Student: The target is a PIN domain-containing protein from Cytophagales, or possibly one domain of it: MKPIIVVDANILMSALITQQGKIAFALLEASERYRLVSCHFLYVELFKHKDKLVKLSGLDEPDFLDFLLGILNRVEFQSESLLPVDVVNKARLLVADIDPRDIYYVALTIHLRARLWTGDRKLAEALQKKGISFLCSTADVLS

The starting minibinder is: MKMSKEELLKKLEEIMEKLKKSGKKSRRLYKIAEFMYELIKSIEFISEEEKEYFYEVAQDLAK

A model of the two together, with the target as the first chain:
Amino acid sequence: MKPIIVVDANILMSALITQQGKIAFALLEASERYRLVSCHFLYVELFKHKDKLVKLSGLDEPDFLDFLLGILNRVEFQSESLLPVDVVNKARLLVADIDPRDIYYVALTIHLRARLWTGDRKLAEALQKKGISFLCSTADVLS
Amino acid sequence: MKMSKEELLKKLEEIMEKLKKSGKKSRRLYKIAEFMYELIKSIEFISEEEKEYFYEVAQDLAK
Repeated sequence: MKPIIVVDANILMSALITQQGKIAFALLEASERYRLVSCHFLYVELFKHKDKLVKLSGLDEPDFLDFLLGILNRVEFQSESLLPVDVVNKARLLVADIDPRDIYYVALTIHLRARLWTGDRKLAEALQKKGISFLCSTADVLS
Repeated sequence: MKMSKEELLKKLEEIMEKLKKSGKKSRRLYKIAEFMYELIKSIEFISEEEKEYFYEVAQDLAK
């Protein structure tokens, strides 16, 4: 049974912006070795920034949407509404002072006993100081 | 007014019908809407918050 890695919107946005970059390559490699999981909030984050992401990607919009669909098909989405309230509250206590947008990604990671893939060094350092070890970097995903 | 899962899916079908027009962008948006349609269908117990999320995205796809 493949181990689970939770992905956040920042990982997917980075892959969308730089299709030939390290994160895009790592996402494709990881989809063969891991179950890539996220929550439905990811959809809202991506589409809220769609026009900006198209511009940053350097792709015309049809090609951007093709790449986006390919990435979405590699991610398993799970409902935030099924997360236990105590798990969501634990996540809120961990990250609300750092970035409250990460609450559901962290809660999902805890709930699934998974690892959270992040490129956010500030988040990773802050959680490490709180004794949290379930984060992984792009280098970890590729190792 | 609260929307049922079935009403949300019907709204998506209407948007998908509009996206069947010619052009590369419309065809890709149709495929994205279709992905979302199947995702929503797979959710046994969809919350009001999730329905609002998907409805907002659906409206953006129709622009």

Tutor: The structures and binding outcomes here are all predictions, with no measured affinities behind them.

Student: What does K31F do to the binder?

Tutor: It is predicted to weaken binding, so the parent sequence stays. K31, on the binder's second helix, lies against target L69, and the mutant has no reliable placement. A flexible lysine may suit that spot better than a rigid ring, even beside a leucine.

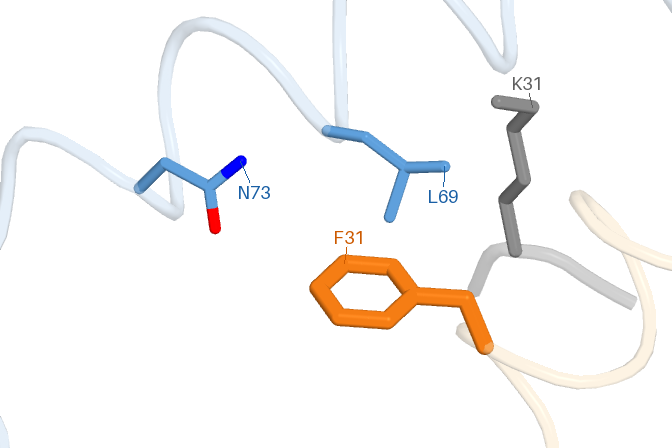
K31F near target L69 and N73, with the old side chain gray, the new one orange and target residues blue. In every panel, a dashed line is a polar contact in that particular model; the discussion ignores those that don't recur across predictions.

Student: And R28D, on the same helix?

Tutor: Computed binding goes down. R28 rests on target P62, L65 and D66, forming a salt bridge with D66. Aspartate would bring a negative charge up to that acid, which may be why no dependable pose emerges.

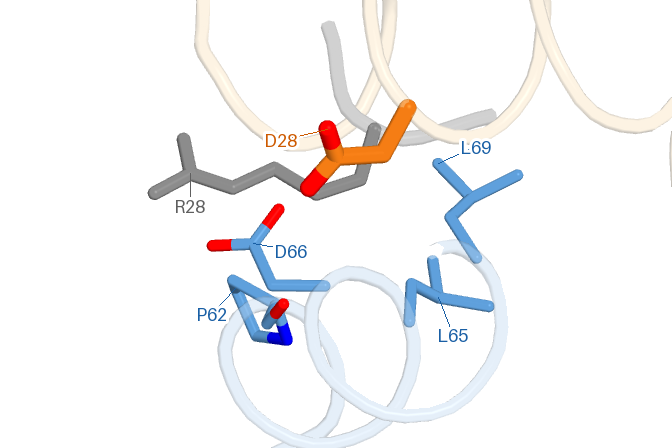
R28D with target P62, L65, D66 and L69.

Student: How about R28K+F35Q?

Tutor: It is about level by the score and is not adopted. K28 keeps the salt bridge to target D66 but leaves P62. Further along the helix, F35 sits against target Y43, L72, N73 and F77, whereas Q35 hydrogen-bonds to Y43 and N73. Polar contacts may substitute for the ring, though the mutations could also offset each other.

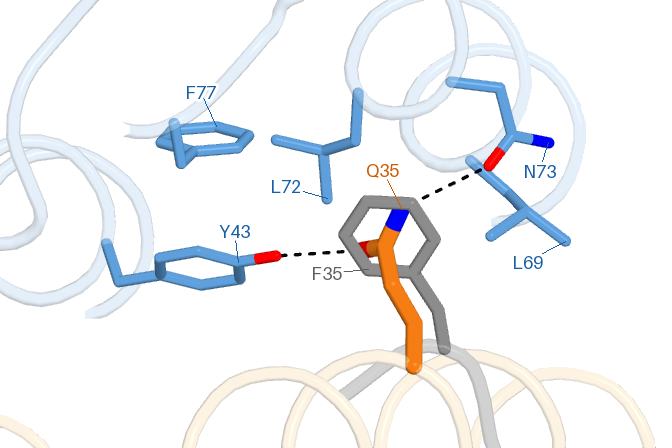
F35Q with target Y43, L69, L72, N73 and F77.

Student: What happens with F54L, on the third helix?

Tutor: Computed binding hardly moves, and the parent sequence stands. F54 touches target H40 and Y43, while leucine reaches only H40. Elsewhere, binder S47 and E49 pick up hydrogen bonds to target S81 and Y104. A smaller hydrophobic side chain seems tolerable here.

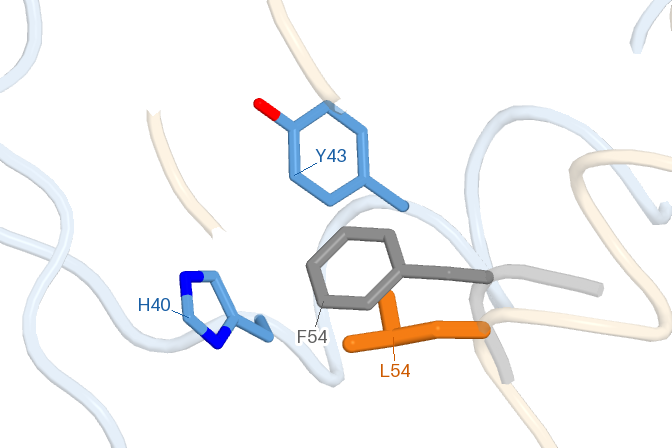
F54L with target H40 and Y43.

Student: What about L39F+E49L?

Tutor: That mutant is inferior by the score, and its position on the target is uncertain. L39, on the second helix, nestles against target H40, Y43 and F77, where a ring might crowd. E49, on the third, only grazes target Y104. Either mutation could be responsible.

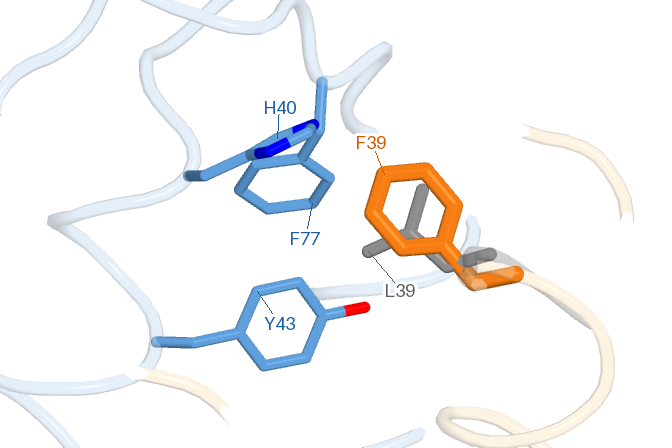
L39F with target H40, Y43 and F77.

Student: And L39T+E50K?

Tutor: Computed binding goes down sharply, with no trustworthy pose. Binder E50, on the third helix, hydrogen-bonds to target H40, S79 and S81. Lysine cannot accept such bonds, however attractive the nearby target E80 looks. Threonine also offers less hydrophobic surface at 39, so the cause is not isolated.

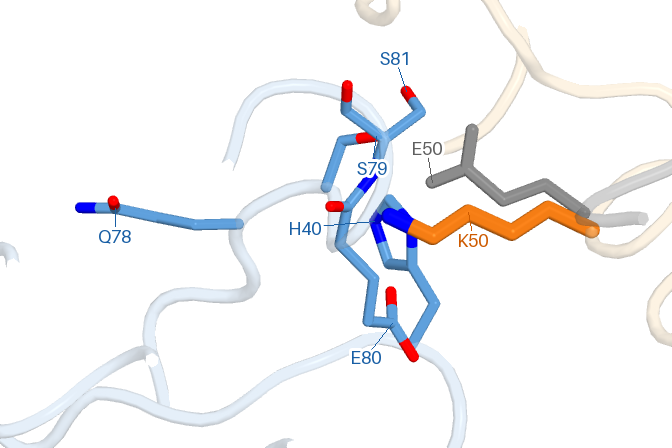
E50K, overlaid on the earlier design's pose, with target H40, S79, E80 and S81.

Student: How does V57D fare?

Tutor: It is predicted to weaken binding greatly. V57, on the third helix, sits against target V44 and F47, and the mutant finds no convincing placement. Burying a carboxylate against these hydrophobic residues probably costs it water without supplying a partner.

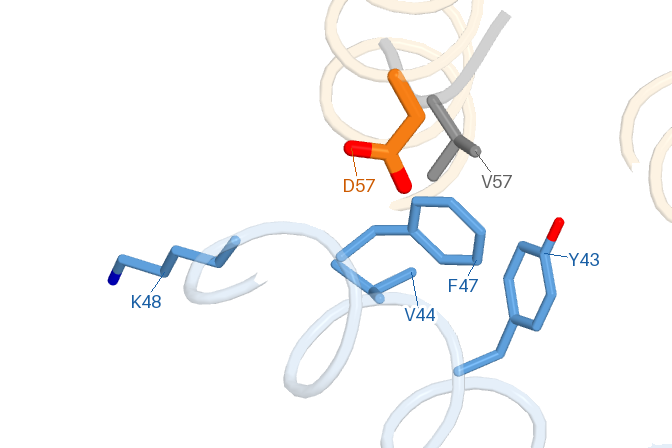
V57D with target Y43, V44, F47 and K48.

Student: What does K24R do?

Tutor: Computed binding goes up, and this becomes the parent sequence. K24, at the start of the second helix, touches target P62. Arginine keeps that contact and adds salt bridges to target D60 and D63, probably because its broad charged group can reach both. Binder E49 also bonds to target Y104, but it does so in the neutral mutants too.

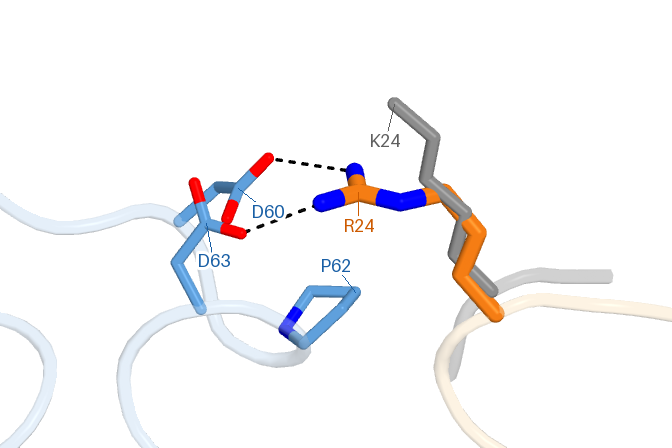
K24R with target D60, P62 and D63.

Student: On that background, what about F35R+D60E?

Tutor: The pair is superior by the score, and both are carried forward. R35 gives up the ring's packing on target Y43 and F77, stays against L72, and hydrogen-bonds to the L72 backbone and to N73. On the third helix, binder D60 scarcely reaches target F47, while the longer E60 rests on it. Either change could supply the gain.

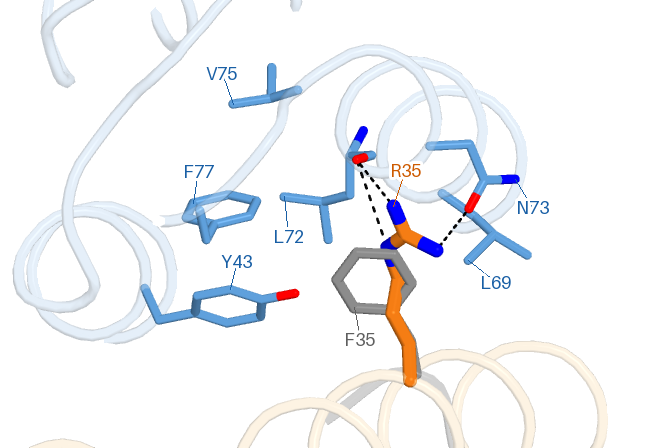
F35R with target Y43, L69, L72, N73, V75 and F77.

Student: And R35M+V57I?

Tutor: It is far inferior by the score. M35 lies against target Y43, L69 and L72 but lacks arginine's hydrogen bonds. I57 keeps target Y43 and F47 and loses V44, while binder E60 and L61 come off F47 and binder M36 comes off Y43. The larger isoleucine may push the third helix away, though its share is unclear.

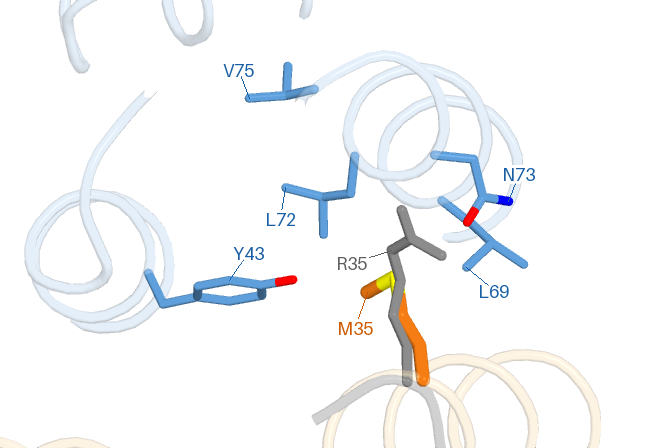
R35M with target Y43, L69, L72, N73 and V75.

Student: What is the result for R24A+R35I?

Tutor: Computed binding falls a long way. A24 still touches target P62 but cannot form salt bridges with D60 and D63. I35 only brushes target Y43, L69 and N73, without the bonds to L72 and N73. Both arginines' polar contacts vanish together, which plausibly explains the drop.

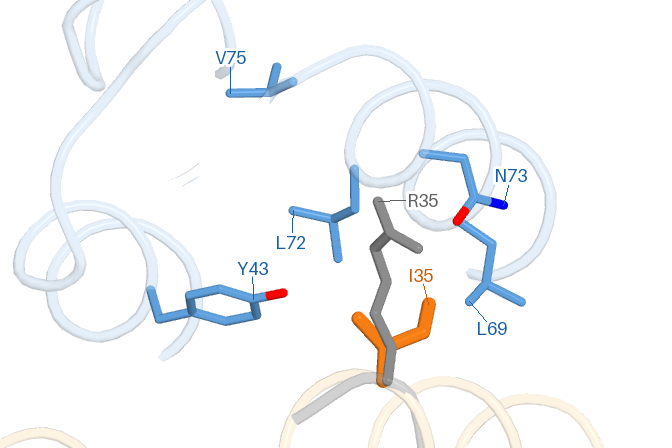
R35I with target Y43, L69, L72, N73 and V75.

Student: What about E50M alone?

Tutor: This is predicted to weaken binding severely, leaving no reliable pose. Binder E50 hydrogen-bonds to target H40, S79, S81 and the backbone of E80. Methionine is similar in length but has no carboxylate, suggesting that these bonds outweigh any repulsion from E80.

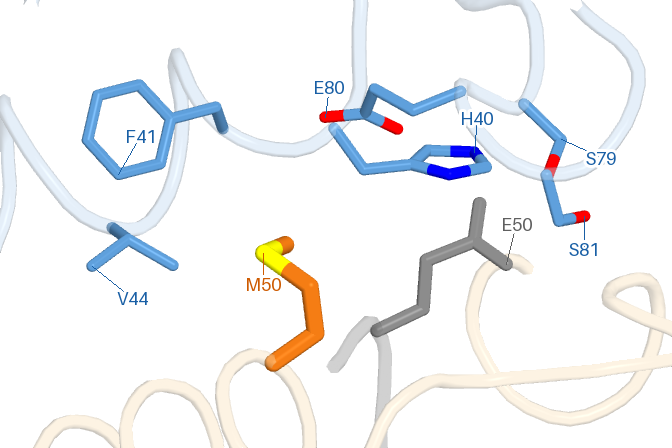
E50M with target H40, F41, V44, S79, E80 and S81.

Student: How does R24K+Y53D do?

Tutor: It is inferior by the score. Returning to K24 removes the salt bridges to target D60 and D63. On the third helix, Y53 covers target H40, F41 and V44, while D53 touches only V44. Since the reversal undoes an earlier gain, the loss need not come from position 53.

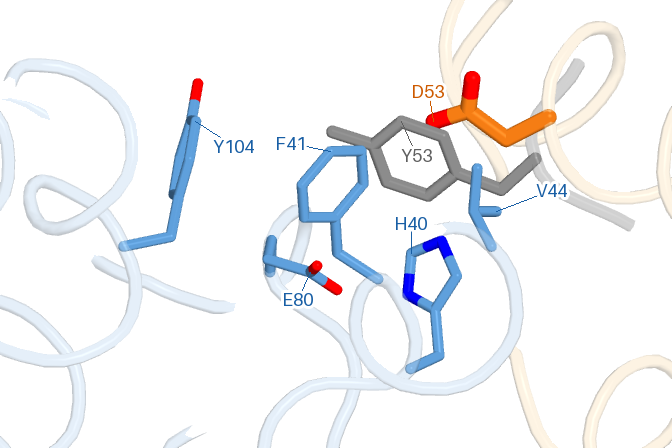
Y53D with target H40, F41, V44, E80 and Y104.

Student: And F45R+E50K?

Tutor: Computed binding drops steeply, and the pose is undetermined. F45, in the loop between the second and third helices, bonds to target S81 through its backbone, which arginine could in principle do too. Losing E50's bonds to target H40, S79 and S81 is the likelier cause, given E50M.

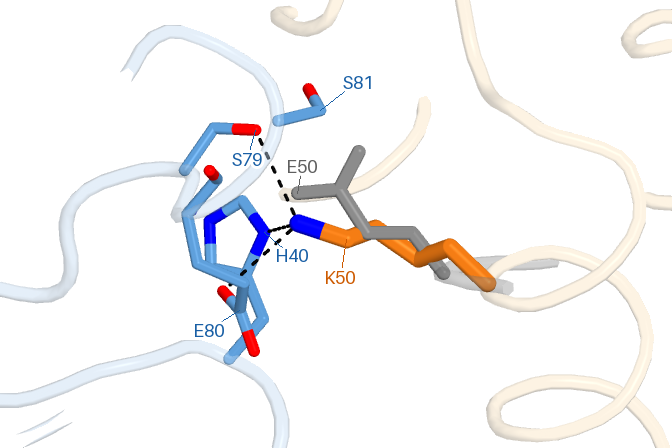
E50K with target H40, S79, E80 and S81.

Student: What happens with F54K?

Tutor: The mutant is much inferior by the score, with no credible placement. F54 lies against target H40 in the parent sequence. Leucine is tolerated here on the starting background, so the trouble is probably a charge in a sheltered spot, more than the missing ring.

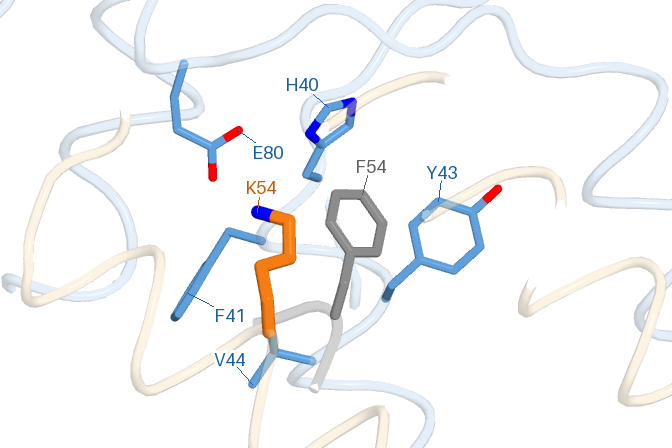
F54K with target H40, F41, Y43, V44 and E80.

Student: How about R24A+L29Q?

Tutor: It is predicted to weaken binding by a wide margin, and no dependable pose remains. Alanine cannot make R24's salt bridges to target D60 and D63, and glutamine puts a polar group where L29, on the second helix, meets target L65. Both may contribute.

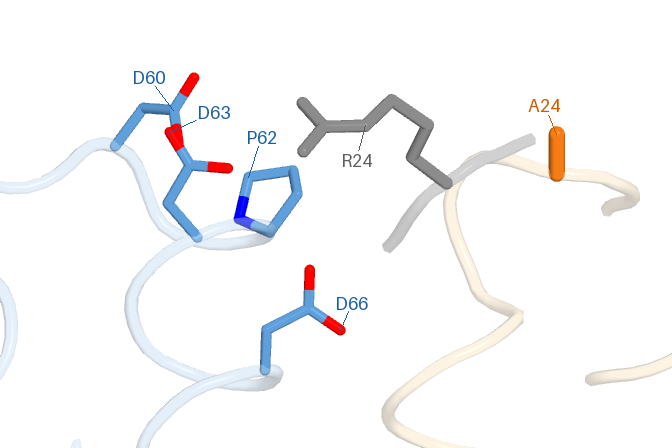
R24A, overlaid on the earlier design's pose, with target D60, P62, D63 and D66.

Student: What does R28H do?

Tutor: It is predicted to strengthen binding and joins the parent sequence. H28 stays against target L65 and D66 but gives up the salt bridge. Elsewhere, binder E50 gains a bond to the backbone of target S81, and binder M36 leaves target Y43. These contacts do not clearly explain the gain, but a salt bridge at 28 appears dispensable.

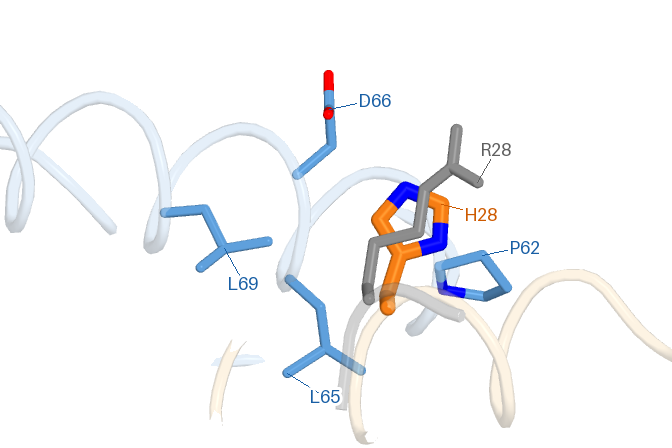
R28H with target P62, L65, D66 and L69.

Student: And M36L?

Tutor: Computed binding goes down. M36, on the second helix, has no consistent target contact in this parent sequence. L36 reaches target Y43, yet binder E50 loses its bond to the backbone of target S81. The branched side chain may shift the fit slightly, so an added contact is not necessarily a benefit.

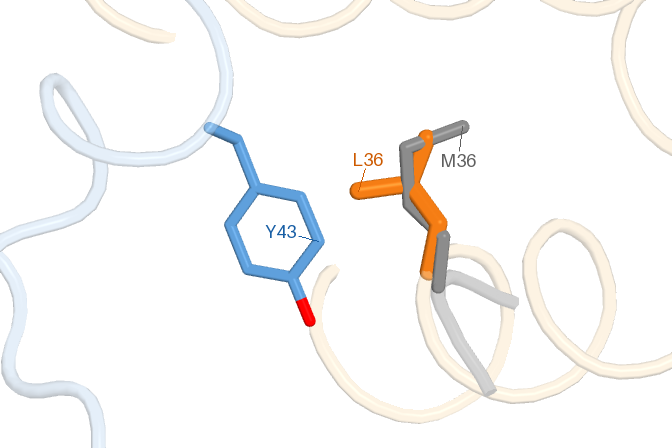
M36L with target Y43.

Student: What about L39D+Y53N?

Tutor: That mutant is superior by the score, and both mutations are kept. L39 lies on target Y43 and F77, whereas D39 touches and hydrogen-bonds to H40. N53 keeps only V44 of tyrosine's target partners. Binder K25, I32 and M36 gain contacts with target L65, L72 and Y43 respectively, while R35 loses its bonds to Y43 and N73. The smaller side chains may let the helices settle differently, but neither earns the credit alone.

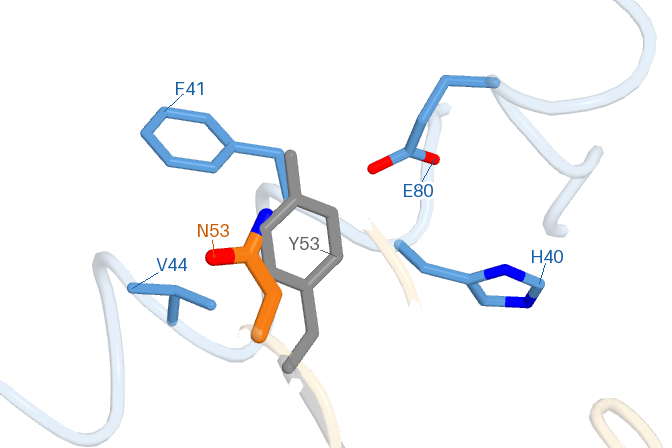
Y53N with target H40, F41, V44 and E80.

Student: Which design is best overall?

Tutor: That last mutant, which is far superior to the start by the score and has a confidently predicted interface. It carries K24R+R28H+F35R+L39D+Y53N+D60E: MKMSKEELLKKLEEIMEKLKKSGRKSRHLYKIAERMYEDIKSIEFISEEEKENFYEVAQELAK

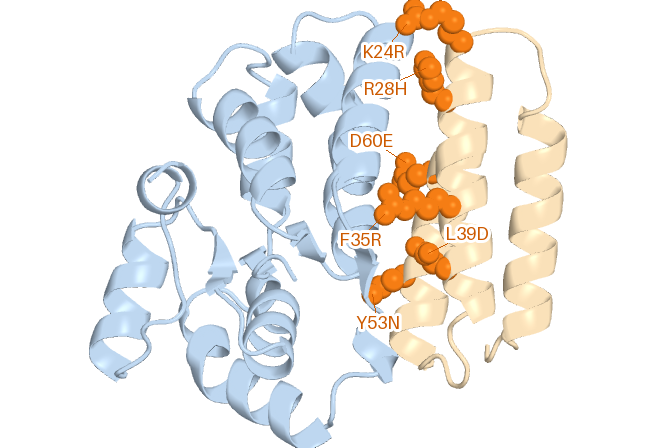
The whole final complex, with the target pale blue, the binder pale orange and side chains that differ from the start as orange spheres.

Student: So what does this target want from a binder?

Tutor: The predictions favor a hydrophobic middle with polar anchors at either end. At one end, binder E50 supplies a carboxylate to target H40, S79 and S81, and every replacement tried fares much worse. At the other, arginine is preferred to lysine at binder position 24, beside target D60 and D63.

Between them, binder F54 and V57 cover target H40, Y43, V44 and F47, supported by I32 and L61 on F47 and L29 on L65. Histidine suits binder position 28, lysine 31 and methionine 36. The predictions also favor R35 bonding to the target backbone, E60 against target F47, D39 bonding to target H40 and a small N53, although these arrive only in pairs.

They argue against lysine at binder position 54, aspartate at 28 or 57, phenylalanine at 31, leucine at 36, and giving up E50's hydrogen bonds.